Changing a nanobody against ribosomal protein uS19

The target is bacterial small ribosomal subunit protein uS19: MARSLKKPPFVGRDVYRKLKSVLDRDSSTTGRNGFDTKSRATTILPEMIGLTIGIHNGMSFVQVFITEEMVGDKLGMYAPTRKFVKHAGDRKS

The starting binder is a nanobody of 122 residues: QVQLQESGGGLVQAGGSLRLSCAVSGSNFSDLNAGWYRQAPGKQREFVASIFSNGITLYRDSVKGRFTISRDNAKNTVYLQMNSLKPEDTAVYYCNAFIDLPPSGTRNRLYWGQGTQVTVSS

Predicted complex (target, then binder):
């Protein structure tokens, strides 16, 4: 309460390395800009805007395009953990 | 609300230097993460440099060794010292500030300045 609630955003170590590599690319490059990561707890940074990041959901990498509105959320919020889905005859809802 | 004001842009000859300043108000500056971006006409905005609240810095490879980002918490200001400027550094330079708040879908966490023009003539 009396102390600041704000702190440096968490960035997984693999994300830091991969992000730096993408940011070091020549701006004239037009290929895929992005990387895959299992670091679901990483905070989405402004430096990530415009990248497509593959976020592991336990089974596969969900490809997520990063927009400005997503900054501050955790990567994992955009790749829900894959769960055993009830059979196709799902009583769903 | 967080407000950002850039200054220090201008016209300079190749090989010259400029120091950009970004004054930040409306929040606890020591908790902010800040960065510099630039946009040349007809191009996408690109990352230049960033400095986190803990002092860690990142640089675009093409500016490493020429540009230095720093912060002065006492003055609530982020700086970009640009040395050995080249014509390809010509752009509008924007600062931004990012606050890592507790999860809440209703708050702005990223703020931009209005930009300052840097023009490097050959």
């Amino acid at each position: 309460m009396a102390r600041s609630l704000k702190k440096p955003p968490f960035v997984g170590r693999d994300v830091y390395r991969k992000l730096k590599s993408v940011l070091d690319r020549d701006s004239s490059t037009t290929g895929r800009n992005g990387f895959d990561t299992k670091s679901r707890a990483t905070t989405i940074l402004p430096e990530m805007i415009g990248l497509t990041i593959g976020i592991h959901n336990g089974m596969s990498f969900v490809q997520v395009f990063i927009t400005e509105e997503m900054v501050g959320d955790k990567l994992g919020m955009y790749a829900p953990t894959r769960k055993f889905v009830k059979h196709a005859g799902d009583r769903k809802s | 609300q967080v407000q950002l004001q850039e200054s220090g842009g201008g016209l300079v000859q190749a090989g010259g230097s400029l120091r950009l300043s970004c004054a930040v108000s409306g929040s606890n500056f020591s908790d902010l993460n800040a960065g510099w971006y630039r946009q040349a006409p007809g191009k996408q905005r690109e990352f230049v440099a960033s400095i986190f609240s803990n002092g860690i810095t990142l640089y675009r490879d093409s500016v490493k060794g020429r540009f230095t980002i720093s912060r002065d918490n006492a003055k609530n200001t982020v700086y970009l010292q640009m040395n050995s400027l080249k014509p390809e550094d010509t752009a509008v330079y924007y600062c931004n500030a990012f606050i890592d708040l507790p999860p809440s879908g209703t708050r702005n966490r990223l703020y931009w300045g209005q930009g300052t023009q840097v023009t490097v003539s050959s």

The binder begins against target loops around Pro9, Leu45 and Val71, and helical residues including Tyr16, Leu23 and Glu47. It reaches them with its framework and its variable loops, CDR1, CDR2 and CDR3. Numbering runs sequentially along each chain, without an antibody scheme. All structures and binding outcomes here are computed predictions, not measurements. Each trial changes the reference, meaning the best design so far.

Trial 1. Do S53R and Y59H, both in CDR2, compromise binding relative to the reference? Prediction: no, they match it. The binder's Ser53 only grazes target Lys7 and Pro8, whereas arginine hydrogen-bonds to the backbone of Leu5 and Lys7. Position 59 trades a faint contact with target Asp24 for one with Lys20. The pose shifts, the new bonds bring no net benefit, and the starting design remains the reference.

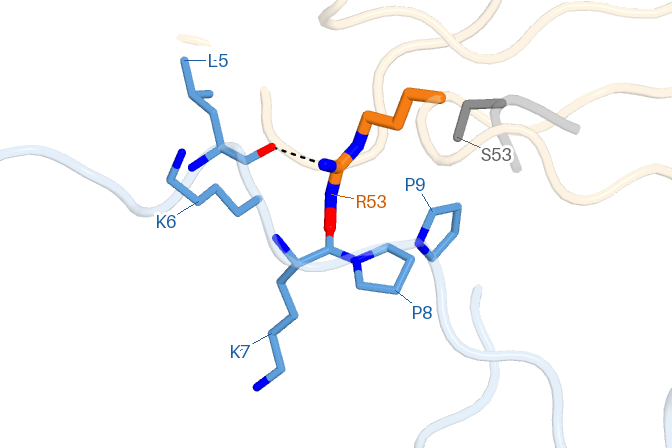
S53R beside target Leu5 to Pro9, with the old side chain gray, the new one orange and target residues blue. Here and below, any dashes link polar atoms that lie close in one sampled model; the description keeps to bonds found in a majority of the models.

Trial 2. True or false: F52L and T57I, in CDR2, strengthen binding. Prediction: true, binding improves. Phe52 rests on target Leu45, while leucine reaches both Leu45 and Pro9, perhaps because its branched shape fits between them. Position 57 only skims target Tyr16 before and after. The binder's Asn54 also takes over from Asn33 against Pro9. Neither change is tested alone, and both enter the reference.

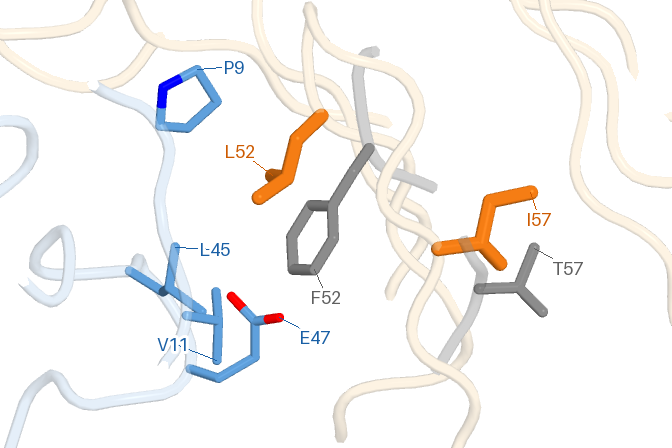
F52L and T57I, with target Pro9, Val11, Leu45 and Glu47.

Trial 3. Would a variant with N33V in CDR1 and N54F and Y59F in CDR2 lose its grip? Prediction: yes, its grip loosens greatly, and no reliable pose emerges. In the reference, binder Asn33 and Tyr59 make only glancing contacts, but Asn54 hydrogen-bonds to the backbone of target Pro9. A phenylalanine side chain cannot make that bond, which may contribute to the loss.

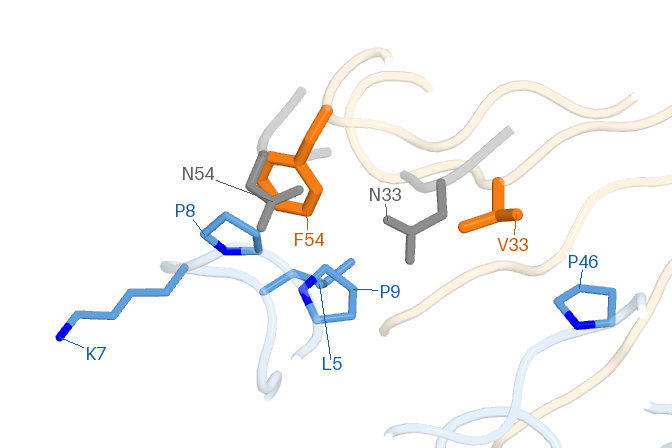
N54F and N33V, with target Leu5, Lys7, Pro8 and Pro9.

Trial 4. Can you tell whether F98L and D100T, in CDR3, improve affinity? Prediction: no, affinity drops. Phe98 nestles among target Thr43, Leu45, Pro46, Val71 and Gly72; leucine keeps only Val71, suggesting it is too small for this largely nonpolar patch. Asp100 lies against target Pro9, while threonine merely brushes Lys7. The pose shifts, and binder Leu52 and Asn54 lose Pro9 too.

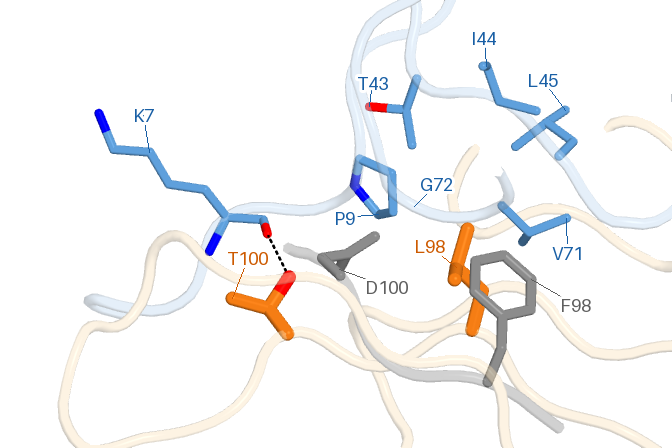
F98L and D100T, with target Lys7, Pro9, Leu45 and Val71.

Trial 5. Is the variant with R109L and L110Y, in CDR3, the better binder? Prediction: no, it is far worse, with no dependable placement on the target. Arg109 has no lasting target contact in the reference, while Leu110 sits against target Pro46 and Glu68. A longer, rigid tyrosine may not fit there, though the paired changes leave the cause open.

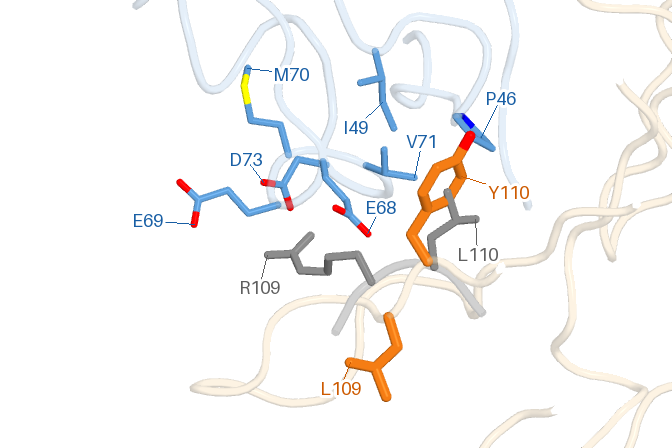
L110Y and R109L, with target Pro46, Glu68 and Val71.

Trial 6. Does the variant with L58F in CDR2 and P103V and R109K in CDR3 outperform the reference? Prediction: yes, it binds better. Leu58 contacts target Tyr16, but phenylalanine spreads across Tyr16, Leu19, Lys20, Leu23 and Leu45, a greasy surface suited to a broad ring. Pro103 makes no stable contact, whereas valine leans on target Leu5 and forms a backbone hydrogen bond with it, plausibly helped by the amide hydrogen that proline lacks. Position 109 stays unengaged. All three changes share the credit and enter the reference.

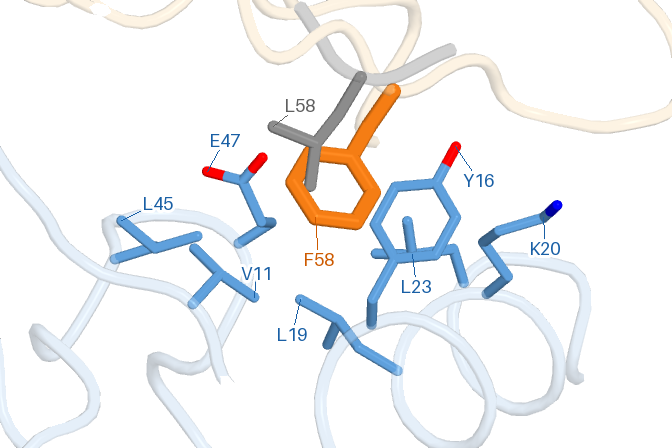
L58F, with target Tyr16, Leu19, Lys20, Leu23 and Leu45.

Trial 7. Do S53L in CDR2 and F98W in CDR3 compromise binding? Prediction: yes, severely. Ser53 skims target Pro9, while leucine settles against Pro8. Tryptophan keeps the partners of Phe98 and adds Pro9, yet binder Asp100 loses Pro8 and Val103 loses its packing against Leu5. The added bulk may disturb CDR3's fit along this target loop.

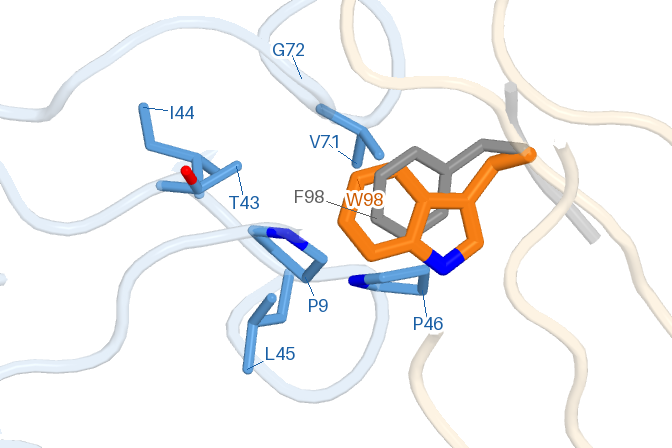
F98W, with target Pro9, Thr43, Leu45, Pro46 and Val71.

Trial 8. True or false: N33D, N54G and F98W together strengthen binding. Prediction: false; binding gets much weaker, and the binder finds no convincing pose. The changes put a charge near target Pro9, remove the side chain at a position that bonds to its backbone, and enlarge the ring beside Leu45. Any of these could contribute.

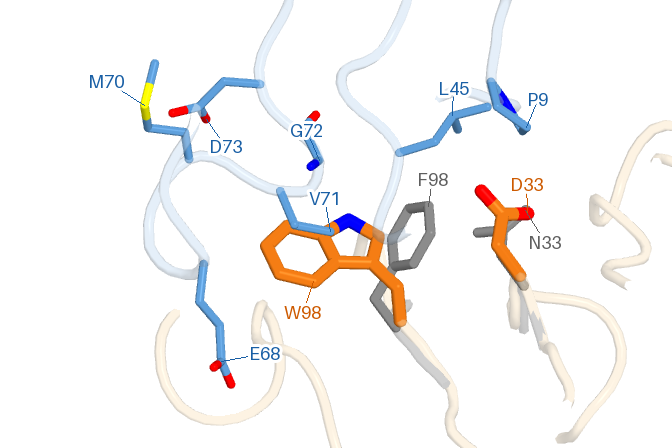
F98W and N33D laid onto the earlier design's pose, with target Pro9, Leu45 and Val71.

Trial 9. With just N54G and F98W, would the binder lose its grip? Prediction: yes, its grip loosens greatly, although it does have a pose. Gly54 gives up asparagine's hydrogen bond to target Pro9 and only grazes Pro8. Trp98 again adds Pro9 to phenylalanine's contacts, which apparently does not make up for the lost bond or a poorer fit.

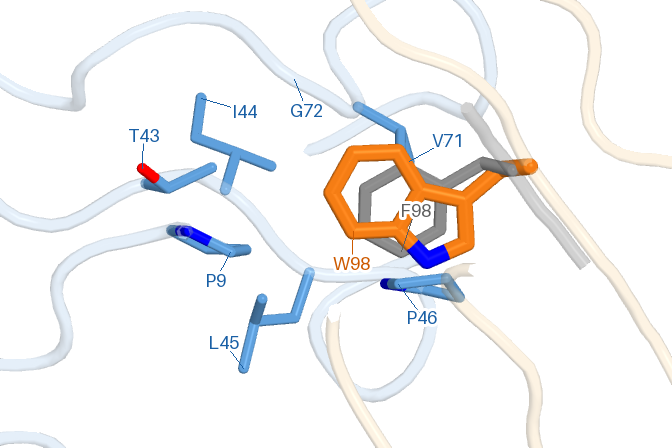
F98W, with target Pro9, Thr43, Leu45, Pro46 and Gly72.

Trial 10. Would you say that S30D and N33D in CDR1, with S53L in CDR2, improve affinity? Prediction: no, affinity falls. Position 30 stays unengaged, Asp33 brushes target Pro9 as asparagine does, and Leu53 exchanges a light touch on Pro9 for Lys7 and Pro8. The likelier cost is indirect: binder Leu52 loses its packing against Pro9 and Leu45, and Asn54 loses its hydrogen bond.

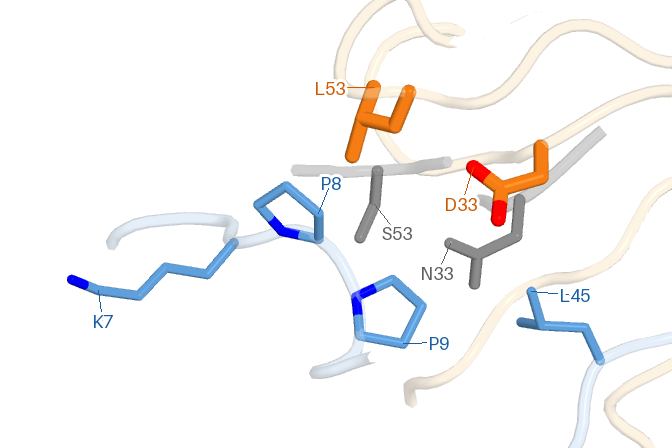
S53L and N33D, with target Lys7, Pro8, Pro9 and Leu45.

Trial 11. Is the variant with N33D and F98W the better binder? Prediction: no, it is far worse, and its position on the target is uncertain. Binder Asn54 is kept this time, so its removal is not needed for such a loss. Both variants pairing Asp33 with Trp98 lack a reliable pose, suggesting that a charge and a larger ring sit poorly together near target Pro9.

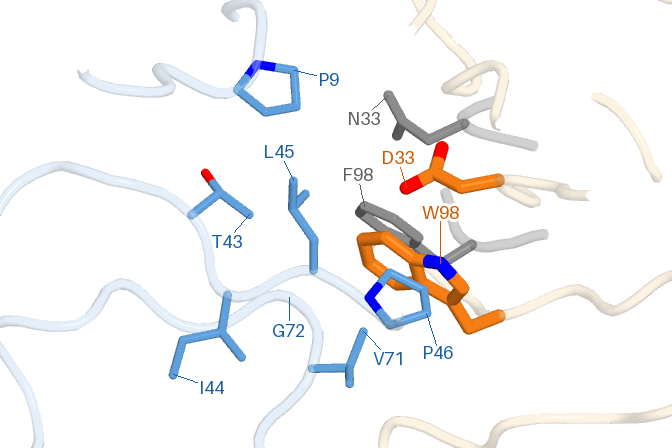
F98W and N33D, with target Pro9, Thr43, Leu45 and Val71.

Trial 12. Does the variant with S53T in CDR2 and D100N in CDR3 outperform the reference? Prediction: no, it underperforms. Thr53, like serine, stays at the fringe of the target's prolines. Asp100 lies along target Lys6, Lys7 and Pro8; asparagine keeps Pro8 and hydrogen-bonds to the Lys7 backbone, but loses Lys6. Removing a negative charge beside these lysines may cost more than the bond returns.

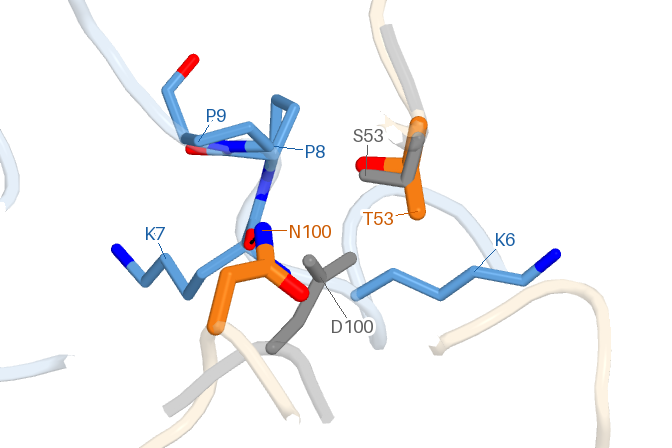
D100N and S53T, with target Lys6, Lys7, Pro8 and Pro9.

Trial 13. Do F98W and R107K, in CDR3, compromise binding? Prediction: yes, they weaken it. Arg107 has no persistent contact, and lysine only skims target Glu69. Trp98 adds target Pro9 as before, while binder Asp100 loses Pro8. With so mild a companion change, suspicion falls on the tryptophan, although it is never tested alone.

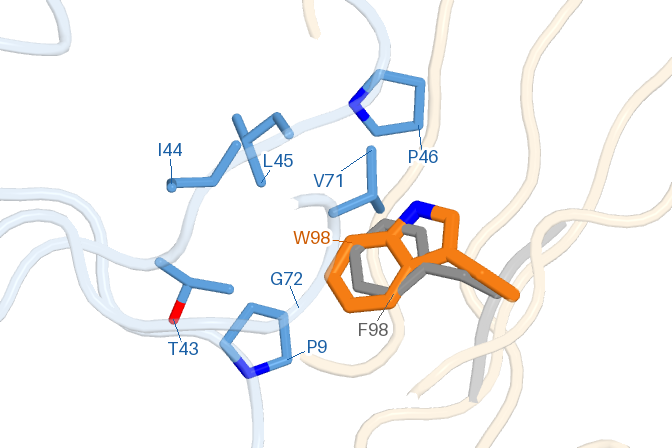
F98W, with target Pro9, Leu45, Pro46, Val71 and Gly72.

Trial 14. True or false: L52M in CDR2 and L101S in CDR3 strengthen binding. Prediction: false; binding gets much weaker. Leucine's firm contact with target Pro9 and Leu45 fades to a light touch with the flexible methionine. Ser101 loses the backbone hydrogen bond that Leu101 makes with target Lys7, and binder Phe58 loses Leu23. Both leucines may help seat their loops.

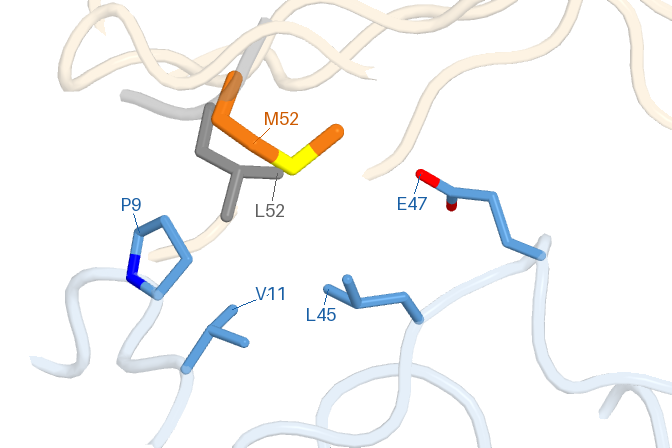
L52M, with target Pro9, Val11, Leu45 and Glu47.

Trial 15. With S53W and F58V in CDR2 and D100Y in CDR3, would the binder lose its grip? Prediction: yes, its grip loosens greatly. Trp53 reaches target Pro9, Val11, Tyr16 and Leu45, well beyond serine, and Tyr100 trades Lys6 for Pro9. But Val58 keeps only Leu23 from phenylalanine's broad patch. The pose shifts, and binder Tyr37 loses its hydrogen bond to the Glu47 backbone. The new rings apparently cannot replace what is lost.

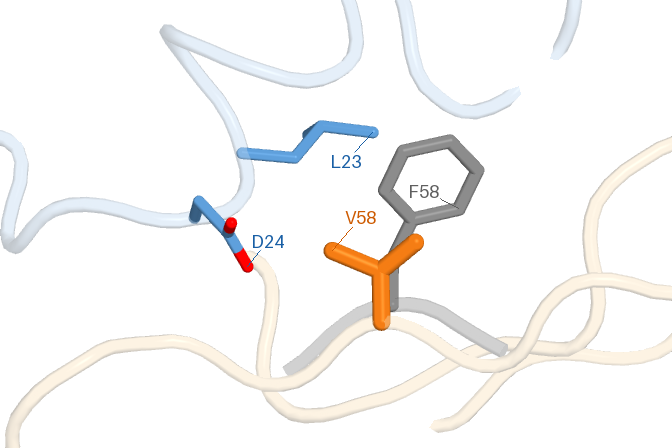
F58V, with the old binder laid onto the new pose beside target Leu23 and Asp24.

Trial 16. Can you tell whether D100E and L101K, in CDR3, improve affinity? Prediction: no, affinity drops. Glu100 leaves target Lys6, Lys7 and Pro8 for Pro9 and a hydrogen bond to Thr43. Lys101 gives up leucine's backbone bond with Lys7 for bonds to the Glu69 and Gly72 backbones and a salt bridge with Asp73. Binder Phe58 also loses Leu23. CDR3's original path along the lysine-rich loop seems more valuable than these new polar contacts.

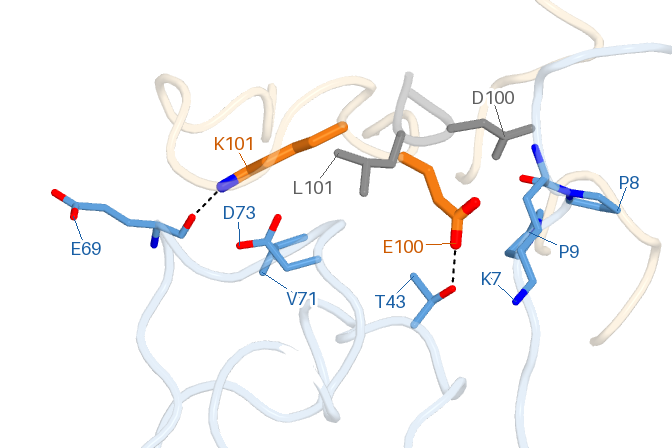
D100E and L101K, with target Lys7, Pro9, Thr43, Glu69 and Asp73.

The best design comes from trial 6, carries F52L, T57I, L58F, P103V and R109K, and is predicted to bind far better than the start, with a confidently modelled interface: QVQLQESGGGLVQAGGSLRLSCAVSGSNFSDLNAGWYRQAPGKQREFVASILSNGIIFYRDSVKGRFTISRDNAKNTVYLQMNSLKPEDTAVYYCNAFIDLPVSGTRNKLYWGQGTQVTVSS

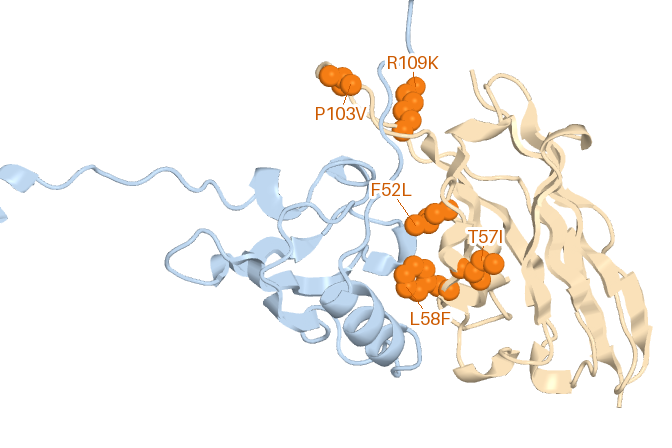
The whole final complex, with the target pale blue, the binder pale orange and side chains that differ from the start as orange spheres.

For this target, the predictions favor well-fitted hydrophobic side chains around Leu45: binder Leu52 between it and Pro9, Phe58 against the Tyr16 to Leu23 helix, and Phe98 beside Pro46 and Val71. Binder Leu110 covers Pro46 and Glu68. Along the target's Leu5 to Pro9 loop, they favor the binder's short, acidic Asp100 near the lysines, and backbone hydrogen bonds from Asn54, Leu101 and Val103. Binder Tyr37, Phe47 and Ser50 hold target Glu47 in the final model, though they are never varied.

Because changes come in groups, these preferences are inferences. The predictions argue against shrinking binder positions 58 or 98, putting tryptophan at 98 or aspartate at 33, and replacing Asn54, Asp100 or Leu101. Larger residues at 53 show no benefit. Above all, they discourage gaining new contacts at the expense of those that already seat the binder.